Researcher: The target is a peptidoglycan binding-like domain-containing protein from Nostocales, possibly just one domain of it. The site is mostly helical, with adjoining loops, and the binder is a nanobody.

Target sequence: MVASAEITMLTLREGDTDNEGIYYGVTLVQELLVALNELPASALSGNFDETTRQAVMRFQEKVGLNADGIVGPRTWRVLGDVLVSGIDDFLQL

Starting nanobody: QVQLQESGGGLVQAGGSLRLSCAVSGITFSYYPMYWYRQAPGKQRELVAIIIPGGLARYADSAKGRFTISRDNTKNTVYLQMDNLKPEDTAVYYCNAKLGKEEYWGQGTQVTVSS

Predicted complex (target, then binder):
């Protein structure tokens, strides 16, 4: 039997912080939202605050997800897709 | 719901210019890398140019120096300016958007370059 392993990102929501022994997933979400112009760089904090929640909701609305402000598996996948799509084709030219 | 609509093709004499446009609806355009492909009769479809979010562009060797891809995120439109056209540029030109596993194509616009 061959076990299938998938990388599971932590579900993140308002109130989560990177200083609770959880690896820095909040900062990563915030940096991705900055790269998408949904969050100003001044709001990088490592704390999933109301400003971060609203930025996640705006992103979710724009990509057709349920805009609950929670970064679960679907939101993680679409964040990754948006930020890396086209790079391979771009580099091959 | 997602629509990519090309325009601006036509018949032009060698050495001439055309500007292709592709209007996009149904997606958040600013998040998508945008592509122009072309397909000449009897040949495989080939990538001509790409513009990624943020506006950086690259070109196939056959297009470098003659074609310019650009985008206007306020109009949800990507452009291909084609200068110094040659008969070998004759093809159907397709607009394409890709994001992760999502992929959308326009119906194509014919460009015909006469000698």
């Amino acid at each position: 039997m061959v076990a299938s392993a998938e990388i599971t990102m932590l579900t993140l929501r308002e109130g989560d912080t990177d200083n609770e022994g959880i690896y820095y997933g909040v900062t990563l979400v915030q940096e991705l939202l900055v790269a998408l112009n949904e969050l100003p760089a001044s709001a990088l904090s490592g704390n999933f605050d109301e400003t971060t929640r609203q930025a996640v909701m705006r992103f979710q609305e724009k990509v057709g997800l349920n805009a609950d402000g929670i970064v679960g598996p679907r939101t993680w996948r679409v964040l990754g897709d948006v930020l890396v799509s086209g790079i391979d084709d771009f580099l091959q030219l | 719901q997602v629509q990519l609509q090309e325009s601006g093709g036509g018949l032009v004499q060698a050495g001439g210019s055309l500007r292709l446009s592709c209007a996009v609806s149904g997606i958040t355009f600013s998040y998508y890398p945008m592509y122009w492909y072309r397909q000449a009769p009897g040949k495989q479809r080939e990538l001509v140019a790409i513009i990624i979010p943020g506006g950086l562009a690259r070109y196939a060797d056959s297009a470098k120096g003659r074609f310019t891809i650009s985008r206007d995120n306020t109009k949800n439109t990507v452009y291909l300016q084609m200068d110094n056209l040659k008969p070998e540029d004759t093809a159907v030109y397709y607009c394409n958007a890709k994001l992760g596993k999502e992929e959308y194509w326009g119906q194509g616009t014919q460009v015909t370059v006469s000698s």

Modeller: Numbering runs sequentially along each chain, with no antibody scheme. All structures and binding effects here are computed estimates, untested by experiment. Each round is compared with the parent sequence, the best design so far.

Researcher: In CDR2, Ile50 rests against target Gly86, Asp89 and Phe90, Leu56 meets Phe90, and Ala57 grazes it. Does binding survive I50V/L56P/A57N intact?

Modeller: No, it is predicted to weaken, and the variant cannot be placed reliably. Shortening Ile50 and putting proline at 56 may uncover Phe90, but the swaps cannot be judged separately.

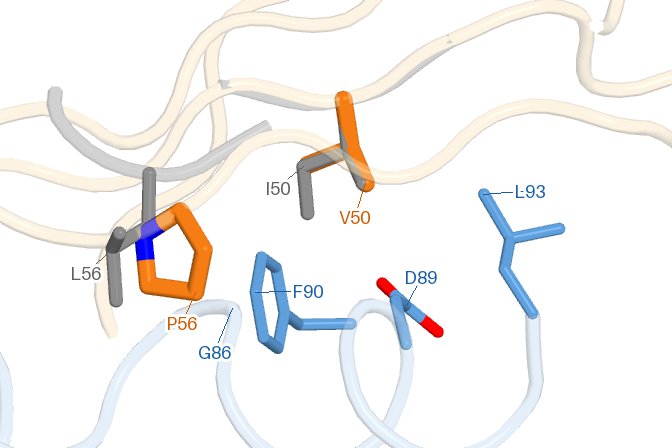
I50V and L56P overlaid on the parent's pose near target Gly86, Asp89, Phe90 and Leu93, with old side chains gray, new ones orange and target residues blue. These views use one predicted model apiece and draw its polar contacts as dashes; the text counts only contacts that most of the models share.

Researcher: Pro33 in CDR1 sits against target Ser85 and Gly86. In what direction, if any, would P33S move binding?

Modeller: Sharply upward in the prediction, so this becomes the parent sequence. Ser33 only brushes those residues, but binder Ser30 and Gly54 gain hydrogen bonds to the backbones of target Leu36 and Ala35, and binder Tyr31 settles against Glu38. Releasing proline's constraint may let the loops seat differently.

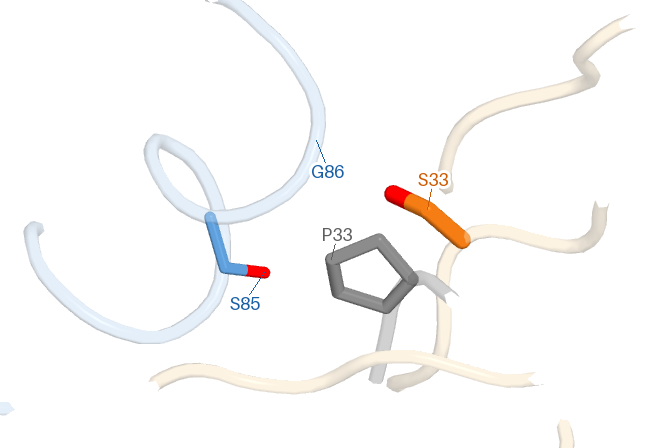
P33S beside target Ser85 and Gly86.

Researcher: Binder Tyr35 lies against target Asp89 and hydrogen-bonds to it. Does Y35N push affinity up or down?

Modeller: Far down, the model suggests. Asn35 keeps no stable contact with the target. Asparagine can donate hydrogen bonds, but is probably too short to reach this carboxylate.

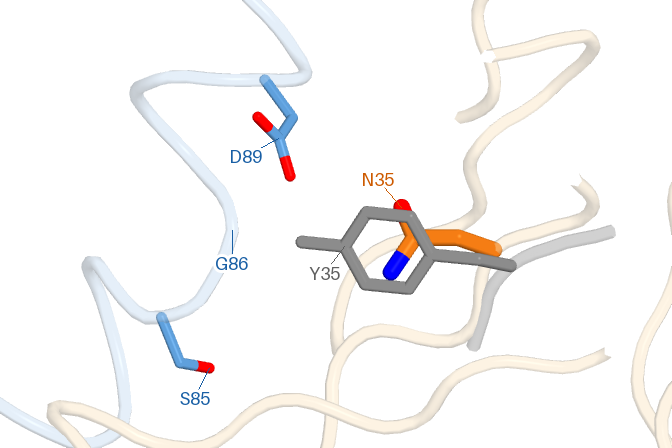
Y35N near target Ser85, Gly86 and Asp89.

Researcher: Gly54 in CDR2 has that backbone hydrogen bond to target Ala35. Does G54L tend to improve or spoil binding?

Modeller: Neither, it seems from the prediction, so the parent stays. Leu54 trades the bond for contact with target Leu83, while binder Ser30 and Asn73 lean on Leu36 and Asn37. The gains and loss may cancel.

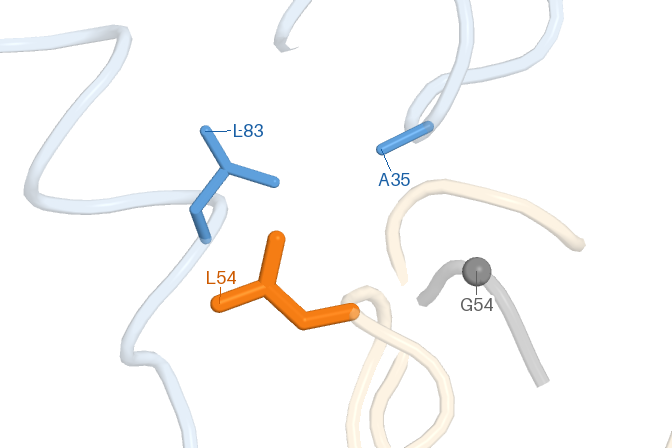
G54L with target Ala35 and Leu83.

Researcher: Binder Tyr31 nestles among target Leu36, Glu38, Phe59, Lys62, Val63 and Val82, hydrogen-bonding to Glu38. Ile50 helps cover Phe90. Binder Arg58 lies along Phe90 and Leu93 and bonds to the backbones of Phe90 and Leu91. Does binding survive Y31L/I50N/R58L?

Modeller: No, predicted binding falls steeply, with no dependable pose. The leucines cannot make those side-chain hydrogen bonds, and asparagine puts a polar group beside Phe90. Any of these could contribute.

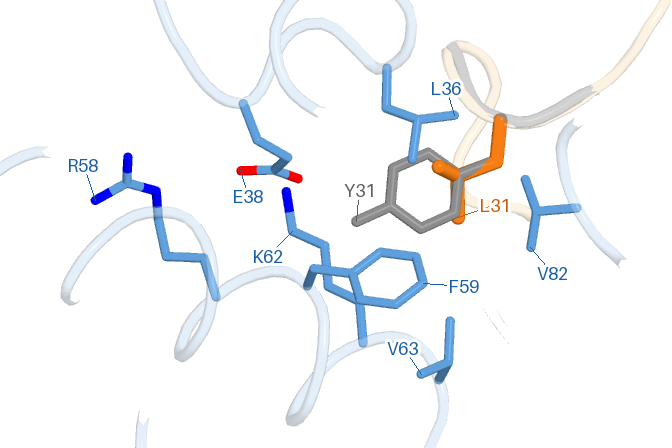
Y31L overlaid on the parent's pose, among target Leu36, Glu38, Phe59, Lys62, Val63 and Val82.

Researcher: Which way would Y31G/A57L/R58I move binding? Tyr31 and binder Arg58 hold those same contacts, and Ala57 skims target Phe90.

Modeller: Steeply downward in the model, which finds no convincing placement. Glycine would empty the tyrosine's pocket and isoleucine would forfeit arginine's hydrogen bonds, though no single swap is isolated.

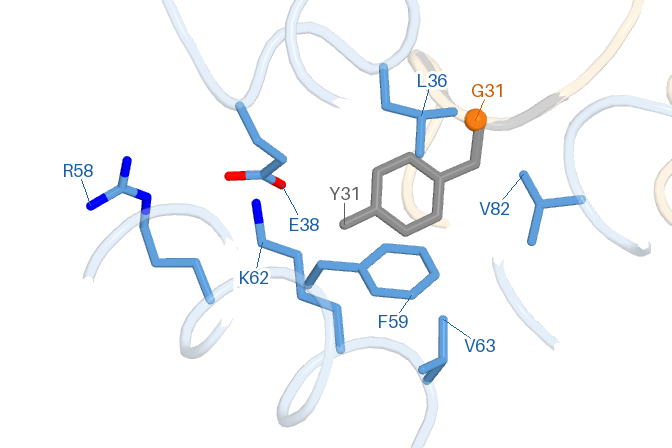
Y31G overlaid on the parent's pose, near target Leu36, Glu38, Phe59 and Val82.

Researcher: Does Y31W alone, in that pocket between target Leu36, Phe59 and Glu38, push affinity up or down?

Modeller: Down, by a large predicted margin, and the pose becomes uncertain. Tryptophan is aromatic too, but bulkier and without the hydroxyl. The pocket seems to need tyrosine's particular shape and its bond to Glu38.

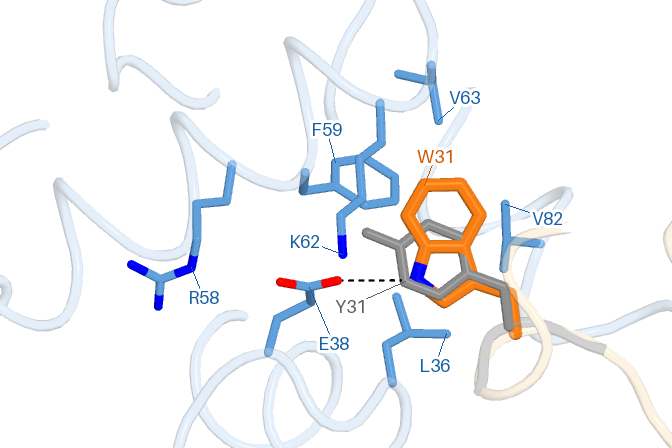
Y31W with target Leu36, Glu38, Phe59, Lys62, Val63 and Val82.

Researcher: Ser30 in CDR1 hydrogen-bonds to the backbone of target Leu36. Would S30D improve or spoil binding?

Modeller: It is expected to spoil it badly. Asp30 merely grazes target Lys62, and binder Gly54 loses its bond to Ala35, although binder Thr28 gains contact and a hydrogen bond with Lys62. Serine probably donates to a backbone carbonyl, which a carboxylate cannot do.

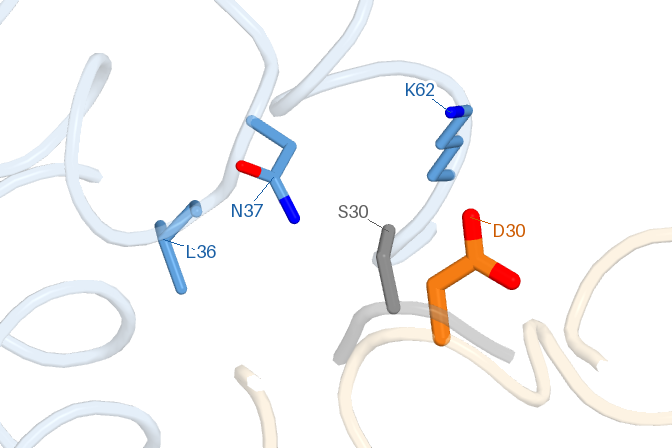
S30D near target Leu36, Asn37 and Lys62.

Researcher: In CDR2, Gly54 bonds to target Ala35, while Ala57 and Tyr59 just brush Phe90 and Leu93 respectively. Does binding survive G54L/A57T/Y59A intact?

Modeller: Yes, and it is predicted to improve, giving a new parent sequence. Leu54 meets target Leu83 and binder Ser30 rests on Leu36, while Thr57 and Ala59 stay peripheral. G54L alone was neutral, so the gain seems to need at least one of the other swaps, but their contacts don't explain it.

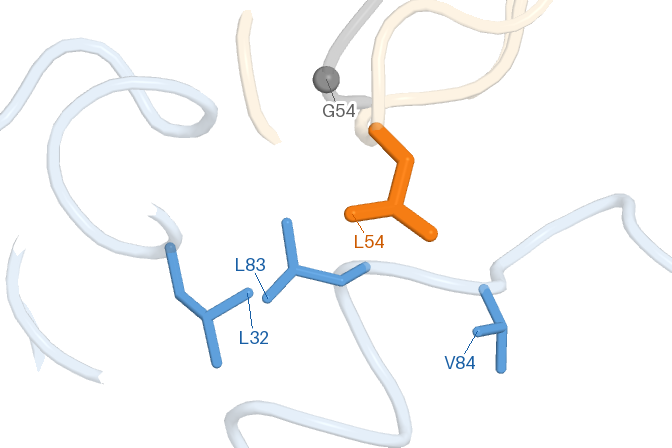
G54L near target Leu32, Leu83 and Val84, with the old binder overlaid on the new pose.

Researcher: Binder Ile52 contacts target Gly86 and Phe90, Pro53 contacts Leu83, and binder Arg58 bonds to the Phe90 and Leu91 backbones. Where would I52T/P53Y/R58K move binding?

Modeller: Far downward, as computed. Tyr53 reaches target Leu36, Val82 and Leu83, bonding to the Leu83 backbone. But Thr52 loses Gly86, Lys58 loses the Leu91 bond, and binder Ser30 and Leu54 lose their holds on Leu36 and Leu83. The new ring may displace its neighbours, though the blame could be shared.

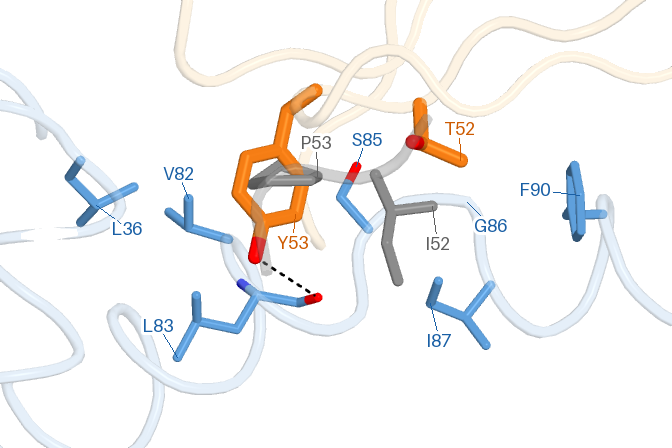
P53Y and I52T with target Leu36, Val82, Leu83, Gly86 and Phe90.

Researcher: Binder Ser33 lightly touches target Ser85 and Gly86, and Leu99 in CDR3 rests on Val82. Does S33P/L99F push affinity up or down?

Modeller: Up, in the prediction, and both swaps enter the parent sequence. Pro33 fits against Ser85 and Gly86 again, and Phe99 covers Val82 and Ser85. Binder Ile52 loses Phe90, and binder Lys98 loses its Ser85 hydrogen bond and Asp89 salt bridge. Broader packing may outweigh those losses. Since serine previously beat proline, either context matters or Phe99 offsets a cost.

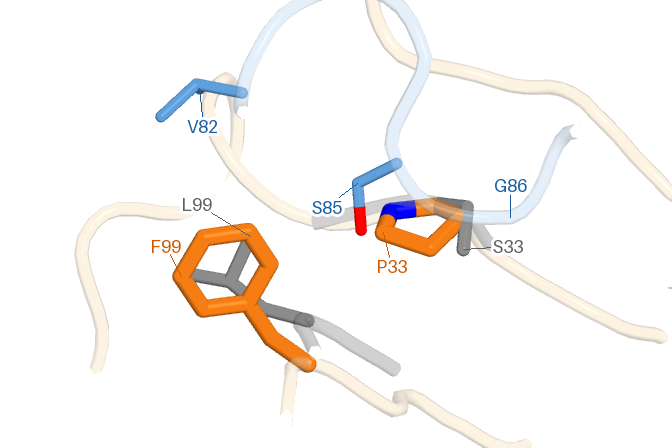
S33P and L99F with target Val82, Ser85 and Gly86.

Researcher: Binder Ile52 now lies against target Gly86. Does I52W tend to improve or spoil binding?

Modeller: It spoils predicted binding severely, leaving no trustworthy pose. Glycine lets the binder approach the target's backbone closely, and there is probably no room for an indole ring.

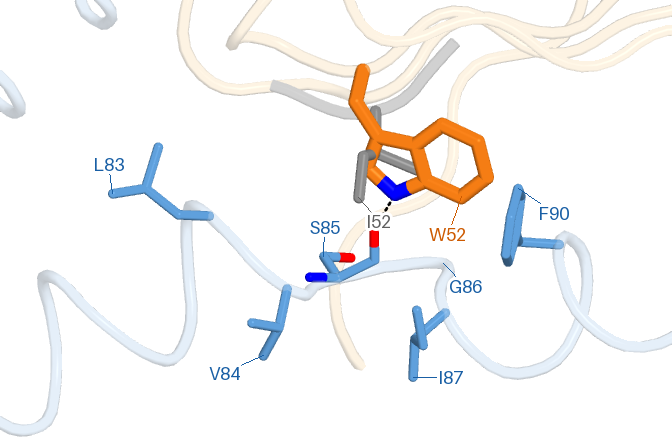
I52W near target Leu83, Ser85, Gly86, Ile87 and Phe90.

Researcher: Binder Ser30 bonds to target Leu36, Tyr31 fills its pocket and bonds to Glu38, and Tyr35 bonds to Asp89. Does binding survive S30E/Y31R/Y35R?

Modeller: No, it weakens greatly in the model, and the nanobody shifts. Arg35 forms a salt bridge with target Asp89 and bonds to the Gly86 backbone, but Glu30 has no lasting contact and Arg31 only skims target Arg77. The new salt bridge apparently cannot make up for the vacated pocket and other losses.

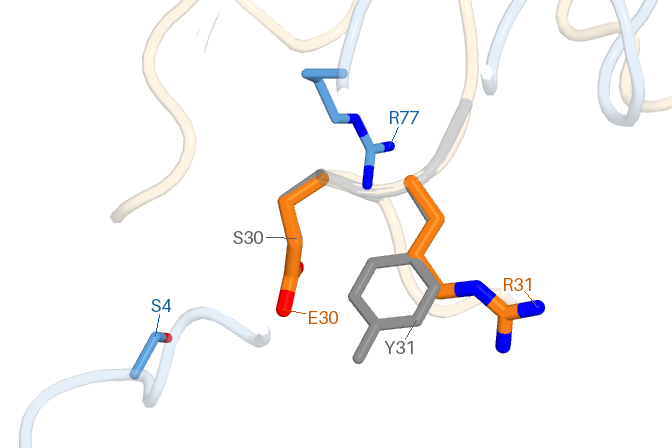
Y31R and S30E with target Ser4 and Arg77, the old binder overlaid on the new pose.

Researcher: Binder Pro53 now touches target Val82, Leu83 and Ser85. In what direction would P53F move binding?

Modeller: Strongly downward, by prediction. Phe53 reaches target Leu32, Ala35, Leu36, Val82 and Leu83, and binder Ile52 and Lys98 regain Phe90 and Asp89. Yet binder Tyr31 loses Val82, and Leu54 loses its contact and backbone bond with Leu83. As with tyrosine here, a large ring seems to gain contacts at its neighbours' expense.

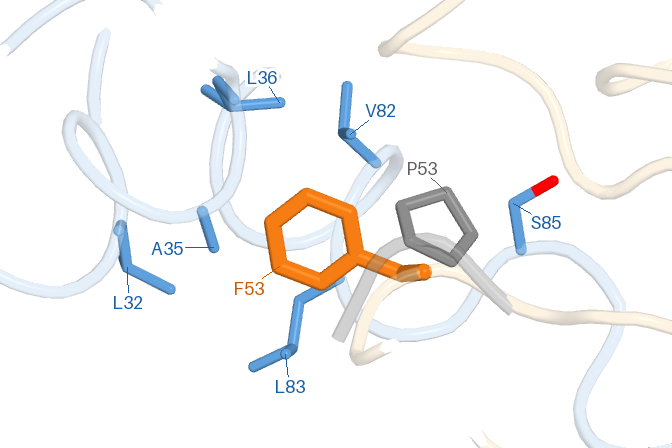
P53F with target Leu32, Ala35, Leu36, Val82, Leu83 and Ser85.

Researcher: Thr57 in CDR2 makes glancing contact with target Phe90. Does T57F push affinity up or down?

Modeller: Neither way appreciably in the model, so the parent stays. Phe57 is just as peripheral, and binder Pro53 loses contact with target Ser85. This side chain probably points away from the interface.

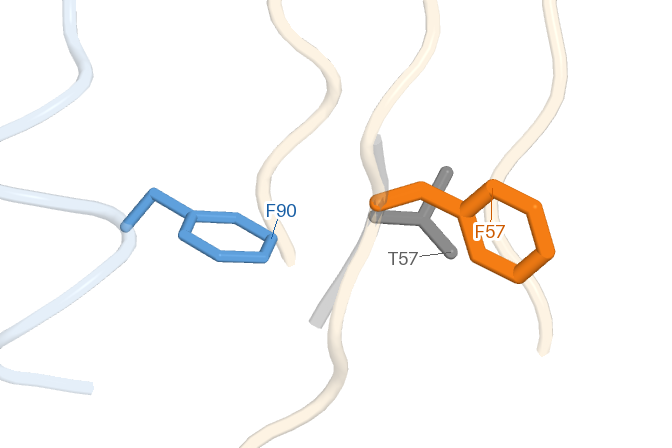
T57F beside target Phe90.

Researcher: Binder Tyr31 occupies its pocket, Leu56 meets target Phe90, and Phe99 covers Val82 and Ser85. Would Y31R/L56Y/F99H improve or spoil binding?

Modeller: It is predicted to spoil it heavily, and no pose is credible. Putting charge in a largely hydrophobic pocket is a plausible cause, but the bulkier Tyr56 and more polar His99 may contribute.

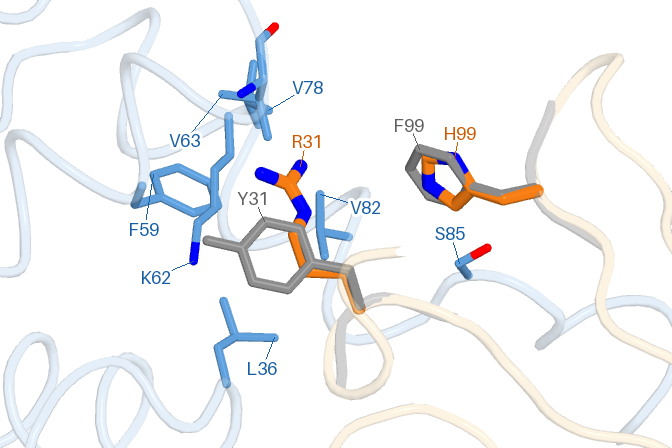
Y31R and F99H overlaid on the parent's pose, near target Leu36, Phe59, Lys62, Val82 and Ser85.

Researcher: Which design comes out best overall?

Modeller: The parent formed by S33P/L99F. It differs from the start by G54L/A57T/Y59A/L99F and is predicted to bind far better, with a confidently modelled interface.

Final nanobody: QVQLQESGGGLVQAGGSLRLSCAVSGITFSYYPMYWYRQAPGKQRELVAIIIPLGLTRAADSAKGRFTISRDNTKNTVYLQMDNLKPEDTAVYYCNAKFGKEEYWGQGTQVTVSS

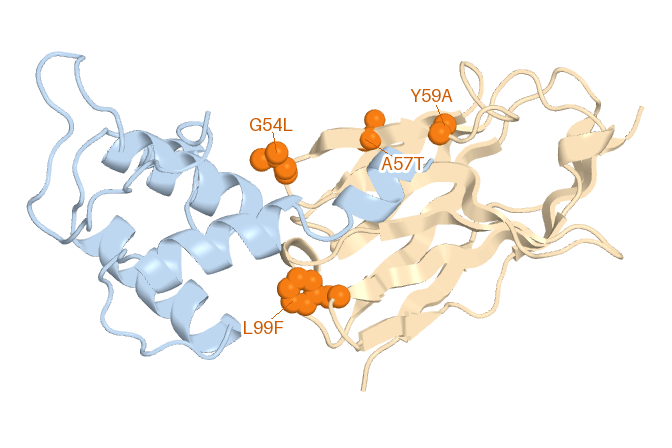
The final complex, with the target pale blue, the binder pale orange and side chains that differ from the start as orange spheres.

Researcher: What does this target want from a binder?

Modeller: The predictions favor three polar anchors in CDR1: Tyr31 filling the pocket around target Leu36 and Phe59 while bonding to Glu38, Ser30 bonding to the Leu36 backbone, and Tyr35 reaching Asp89.

They also favor hydrophobic cover from binder Leu54 on target Leu83, Phe99 on Val82, and Ile50 and Leu56 on Phe90, with binder Arg58 bonding to the Phe90 and Leu91 backbones. Those choices rest mostly on contacts and combined swaps, so they are less certain. Binder position 33 can take serine or proline depending on context, and 57 tolerates threonine or phenylalanine.

They disfavor replacing Tyr31, shortening Tyr35, an acid at binder position 30, and large rings at 52 or 53, where compact isoleucine and proline fit. Extra contacts are a poor trade when they dislodge the neighbouring ones.